Interviewer: The target is photosystem II extrinsic protein V from Gracilaria tenuistipitata var. liui: MELDEATRTVTLEESGKTITLTPEQVKRGKRLFNNSCAQCHNGGITKTNPNIGLDPESLSGATPVRDNIRNLIEYIKDPTSYDGATSIAELHPSIKSAEIFPKMRNLTDEDLFAIAGHILIQPKIAAEKWGGGKIYY

The starting binder is a nanobody: EVQLVESGGGLVQAGGSLRLSCAASGFTVSDNFMGWYRQAPGKQRVVVASISNKGSTKYPDSVKGRFTISRDNAKNTVYLQMNSLKPEDTAVYYCAKIALWGPKDQHWGQGTQVTVSS

The two are predicted to dock like this:
Amino acid sequence: MELDEATRTVTLEESGKTITLTPEQVKRGKRLFNNSCAQCHNGGITKTNPNIGLDPESLSGATPVRDNIRNLIEYIKDPTSYDGATSIAELHPSIKSAEIFPKMRNLTDEDLFAIAGHILIQPKIAAEKWGGGKIYY
Amino acid sequence: EVQLVESGGGLVQAGGSLRLSCAASGFTVSDNFMGWYRQAPGKQRVVVASISNKGSTKYPDSVKGRFTISRDNAKNTVYLQMNSLKPEDTAVYYCAKIALWGPKDQHWGQGTQVTVSS
Repeated sequence: MELDEATRTVTLEESGKTITLTPEQVKRGKRLFNNSCAQCHNGGITKTNPNIGLDPESLSGATPVRDNIRNLIEYIKDPTSYDGATSIAELHPSIKSAEIFPKMRNLTDEDLFAIAGHILIQPKIAAEKWGGGKIYY
Repeated sequence: EVQLVESGGGLVQAGGSLRLSCAASGFTVSDNFMGWYRQAPGKQRVVVASISNKGSTKYPDSVKGRFTISRDNAKNTVYLQMNSLKPEDTAVYYCAKIALWGPKDQHWGQGTQVTVSS
């Protein structure tokens, strides 16, 4: 089933301006995320670090915030420490470090847009399951 | 227990130099990203130098060429050499173990005051 327009509408930039992904961009983002990101981030978690994920709280707590398309793309290009103080591209897969992370090679700006869209759409359809945030008492 | 103890701050004339030291315990400096931050009165704490576990360094433009971060792994100690000091460098300087992935594991020292007189 195709996602409705409201679900495909995500935050573009820190100002709060939004953008709507096309159904084709949504499919592209899922495929590329699974190829380049899901080895560690399947379901929005971080397999190597259970304390941080791709959930909205984790994204919004970073400096700069990562809960919008533009800032997610900048992180994928050149990732930083959580407070933004320094590059961690030598440790995290990225465009900058694609020589040592082959799954990051040949990703275009259109690909990065689609990946970022996938990340921001998932909380809207998977809710707390994205990022493994569900708590059972 | 992680501890970071800064020293070497003080009063210096503009154009002068200071060397700050940060003695670390409870973790290995060379396994971590380390940084120097500063906080002027009424302002946010901001990074002025970082060194990666592999020894790569980074500086903001405001201090680049004047400040040098280094470490002595045998002493588990991080240094900040500050040259050509300006009154605008006046702040409390903090050593930090940098949290890479999330807010956990960010650790600070107590800070050391640097005052640059004009």

Where does it sit?

Designer: Mainly on the target's loop residues from Thr80 to His92, with Asn49, Ile52 and helical Tyr75 nearby. Numbering is sequential along each chain, not by an antibody scheme. All structures and binding effects here are predictions, not experimental findings.

Interviewer: In the binder's CDR3, Trp101 rests against target Ile88, Leu91 and His92. With W101S, would the complex be more or less stable?

Designer: Far less stable, by prediction. No reliable pose emerges, probably because little serine cannot cover that largely hydrophobic patch.

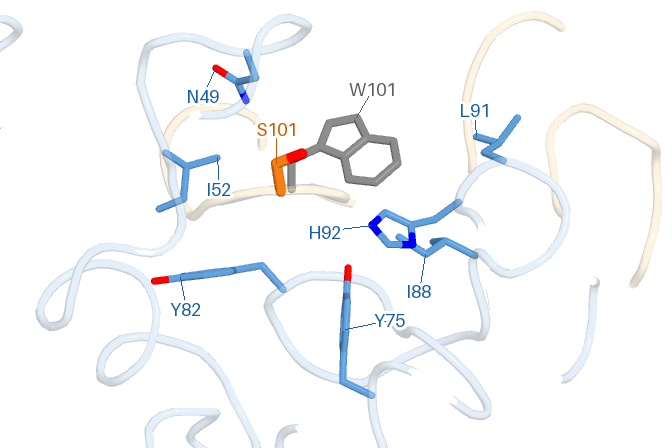
W101S near target Ile88, Leu91 and His92, with the old side chain gray, the new one orange and target residues blue. Only one of the repeated predictions is pictured each time, with dashes for its possible hydrogen bonds; the discussion ignores those that don't recur across predictions.

Interviewer: CDR3's Pro103 lies against target Tyr82. Does P103F improve recognition?

Designer: No, predicted recognition worsens. Phenylalanine still meets Tyr82, and binder Gln106 gains a hydrogen bond to target Asp83, so the contacts don't explain it. Perhaps proline's rigidity supports the loop.

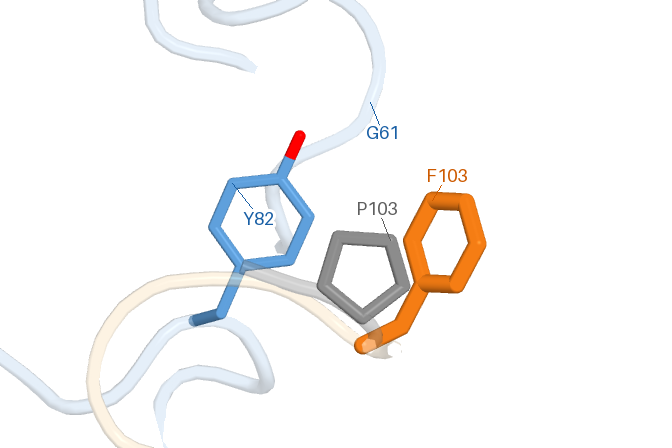
P103F beside target Gly61 and Tyr82.

Interviewer: CDR1's Phe33 contacts target Thr86 and Leu91, while CDR3's Gly102 grazes target Ile52 and Tyr82. Is binding lost with F33V+G102F?

Designer: Yes, predicted binding declines sharply, leaving no convincing placement. Lost ring contact or new crowding could be responsible; this candidate cannot separate them.

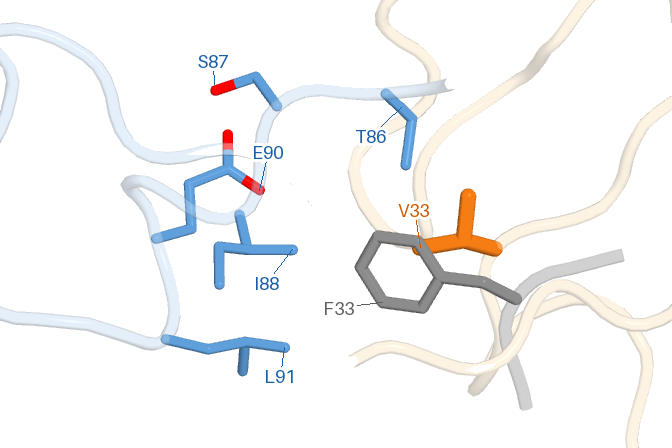
F33V near target Thr86, Ile88 and Leu91.

Interviewer: CDR2's Lys58 skims target Thr86 and Ser87. CDR3's Leu100 touches target Ile88 and shares a backbone hydrogen bond with target Tyr82. What would K58T+L100V do to the complex's stability?

Designer: It is modelled as about equally stable, so the starting design remains the current lead. Valine keeps both interactions, Thr58 only brushes Thr86, and binder Lys54 now meets target Glu90. A shorter hydrophobic side chain seems adequate at 100.

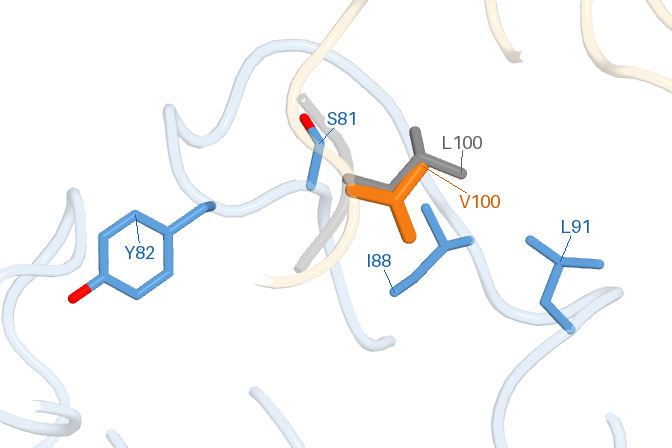
L100V beside target Tyr82 and Ile88.

Interviewer: Back to the binder's Trp101, over target Ile88, Leu91 and His92. Does W101H confer better recognition?

Designer: No, computed recognition is much worse. Histidine contacts target Ile52 instead, and binder Leu100 loses its contact with Ile88. The smaller, more polar ring apparently cannot replace tryptophan's broad surface.

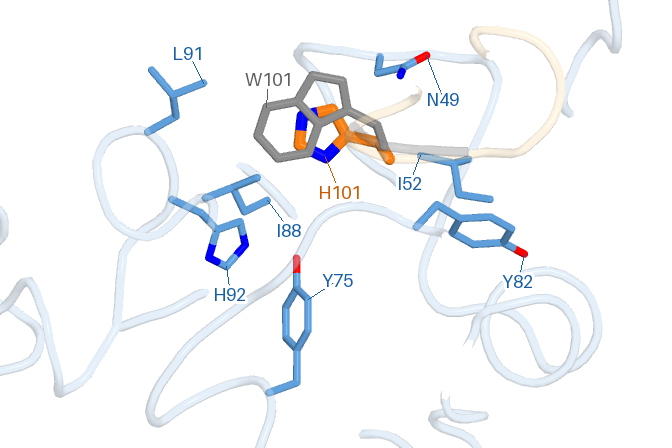
W101H among target Ile52, Ile88, Leu91 and His92.

Interviewer: L100Y+G102A changes the leucine at target Tyr82 and Ile88, and the glycine close to target Ile52. Does binding suffer?

Designer: Yes, a large decline is predicted, with no dependable pose. Tyrosine may be too bulky, or the loop may need glycine's backbone freedom.

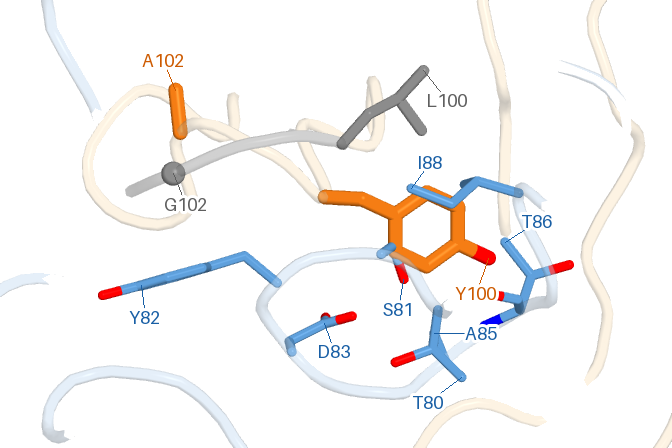
L100Y+G102A laid onto the earlier design's pose, near target Tyr82, Asp83 and Ile88.

Interviewer: CDR2's Ser52 hydrogen-bonds to target Glu90, and binder Phe33 covers target Thr86 and Leu91. Would F33S+S52V make the complex more or less stable?

Designer: Much less stable, the prediction says, and the placement becomes uncertain. The pair removes both an aromatic surface and a hydrogen-bonding hydroxyl, and either loss could matter.

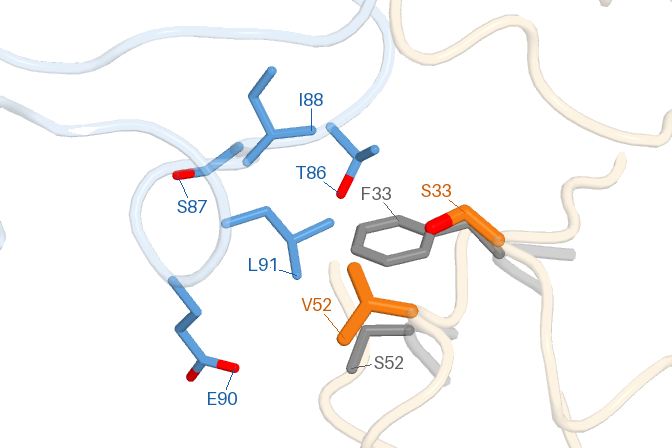
F33S+S52V near target Thr86, Glu90 and Leu91.

Interviewer: S52H+A99W replaces that same partner of Glu90, plus CDR3's Ala99, which lightly touches target Ser81 and Tyr82. Is recognition improved?

Designer: No, it is expected to worsen greatly. No clear binding arrangement appears. Both replacements add bulk, possibly more than fits.

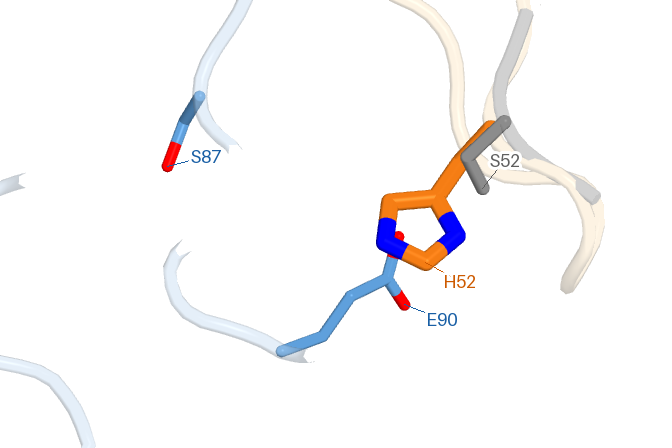
S52H laid onto the earlier design's pose, beside target Ser87 and Glu90.

Interviewer: Is binding lost with A99Y alone, at that glancing contact with target Ser81 and Tyr82?

Designer: Yes, computed binding falls steeply, without a trustworthy pose. Alanine's faint contacts don't explain that; a large ring might disturb CDR3's own shape.

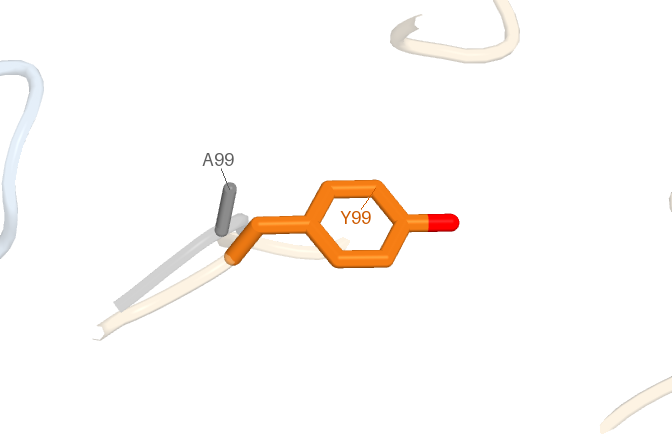
A99Y, with no target residue close enough to be drawn.

Interviewer: And G102F alone, where glycine skirts target Ile52 and Tyr82: more or less stable?

Designer: The modelled complex is far less stable and has no settled pose. This replacement could account for the F33V+G102F result, leaving F33V unjudged. Every candidate lacking Gly102 fares badly, suggesting a need for smallness or flexibility.

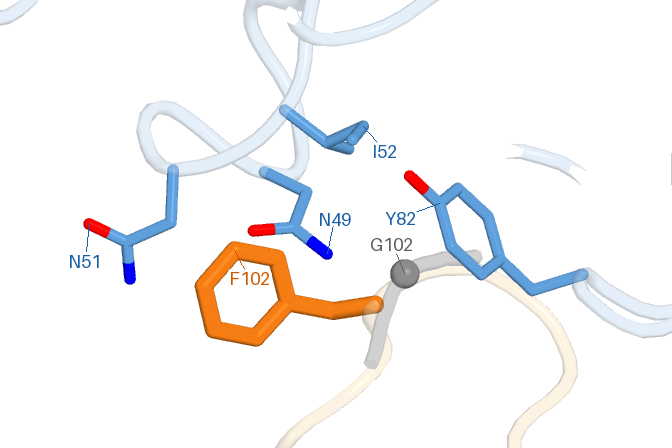
G102F near target Asn49, Ile52 and Tyr82.

Interviewer: CDR2's Ser50 hydrogen-bonds to target Thr86. Does S50G help recognition?

Designer: No, predicted recognition worsens. Glycine holds no consistent target contact. Binder Lys54 reaches target Glu90 and binder Gln106 bonds to target Asp83, but these apparently don't make up for the missing hydroxyl.

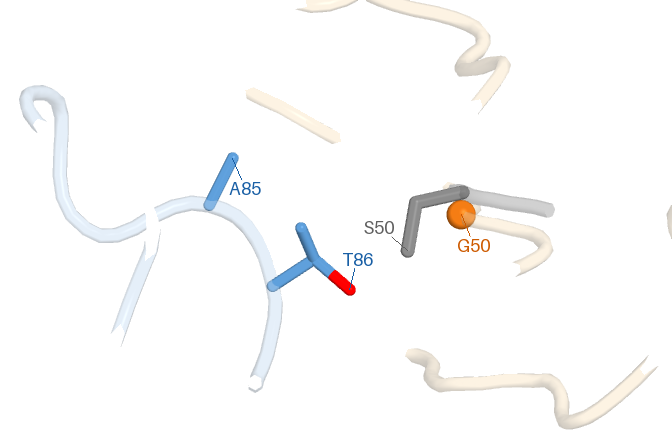
S50G beside target Ala85 and Thr86.

Interviewer: Does S50R, replacing the same partner of Thr86, cost binding?

Designer: Yes, modelled binding declines. Arginine leans on Thr86 without the hydrogen bond. Binder Phe33 and Ile98 gain contacts with target Glu90 and Thr86, respectively, yet both replacements at 50 suggest the bond matters more.

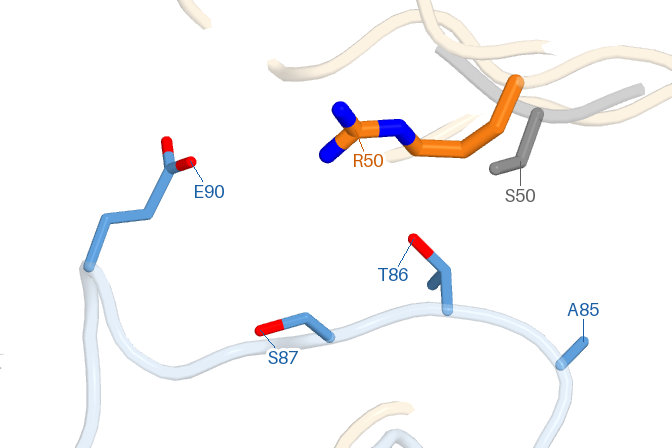
S50R near target Ala85, Thr86 and Glu90.

Interviewer: S50D+S52W changes both serines that bond to target Thr86 and Glu90. Would the complex gain or lose stability?

Designer: It is predicted to lose a great deal, and the binder cannot be placed reliably. Aspartate brings negative charge toward an acidic loop and tryptophan adds bulk; either might be the cause.

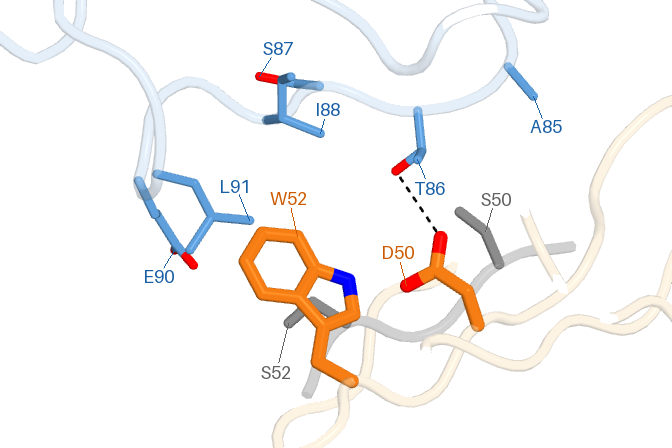
S50D+S52W near target Thr86, Ser87 and Glu90.

Interviewer: F33Y alters the ring lying on target Thr86 and Leu91. Does it improve recognition?

Designer: Yes, predicted recognition improves, and this candidate becomes the current lead. Tyr33 keeps both contacts and adds target Ile88, while binder Ser50 now also nestles against Thr86. Keeping the ring and extending it with a hydroxyl probably gives a snugger fit.

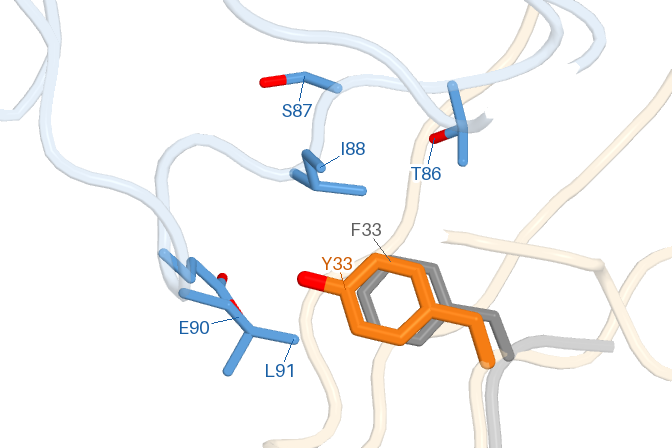
F33Y beside target Thr86, Ile88 and Leu91.

Interviewer: With Tyr33 carried forward, binder Ala99 and Leu100 both form backbone hydrogen bonds to target Tyr82, and Leu100 contacts target Ile88. Is binding lost with A99G+L100V?

Designer: No, predicted binding is gained, making this the current lead. Those interactions persist, and target Asn49 gains a contact with binder Trp101 and a hydrogen bond with binder Asp105. Smaller side chains may let CDR3 settle closer, though neither replacement appears alone, so neither can take the credit.

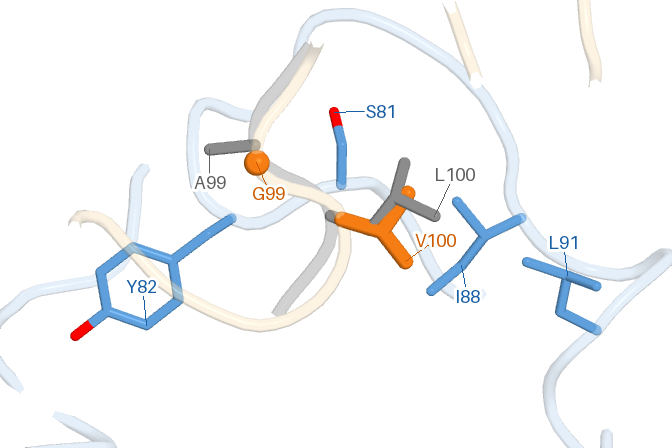
A99G+L100V near target Ser81, Tyr82 and Ile88.

Interviewer: Which design comes out best overall?

Designer: The one carrying F33Y+A99G+L100V: EVQLVESGGGLVQAGGSLRLSCAASGFTVSDNYMGWYRQAPGKQRVVVASISNKGSTKYPDSVKGRFTISRDNAKNTVYLQMNSLKPEDTAVYYCAKIGVWGPKDQHWGQGTQVTVSS

It is predicted to bind better than the starting nanobody, with moderate confidence in its interface.

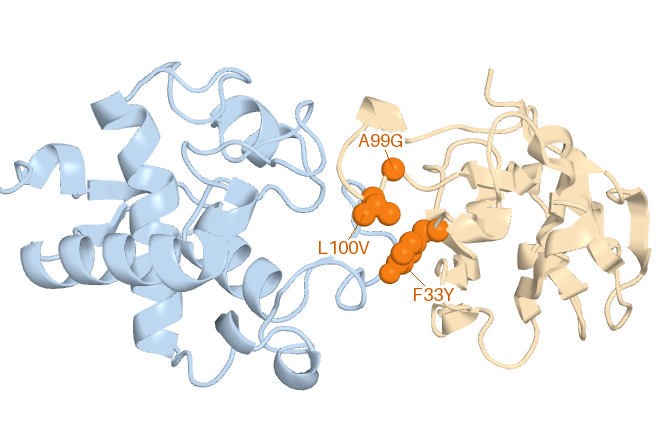
The whole final complex, with the target pale blue, the binder pale orange and the side chains changed by F33Y+A99G+L100V as orange spheres.

Interviewer: So what does this target want from a binder?

Designer: The predictions favor aromatic cover over target Ile88 and Leu91, from tryptophan at binder position 101 and tyrosine at 33. They favor small hydrogen-bonding side chains in CDR2: Ser50 for target Thr86 and, less certainly since it never changes alone, Ser52 for target Glu90. Framework Tyr37 and Val47 meet target Asp83 and Ala85, but alternatives there are unexplored.

Along target Tyr82, they favor a compact CDR3 that bonds through its backbone: glycine or alanine at 99 and valine or leucine at 100, best as the glycine and valine pair, with Gly102 and Pro103 retained. They disfavor shrinking Trp101, giving up Ser50's hydrogen bond, or putting large rings at 99, 102 or 103.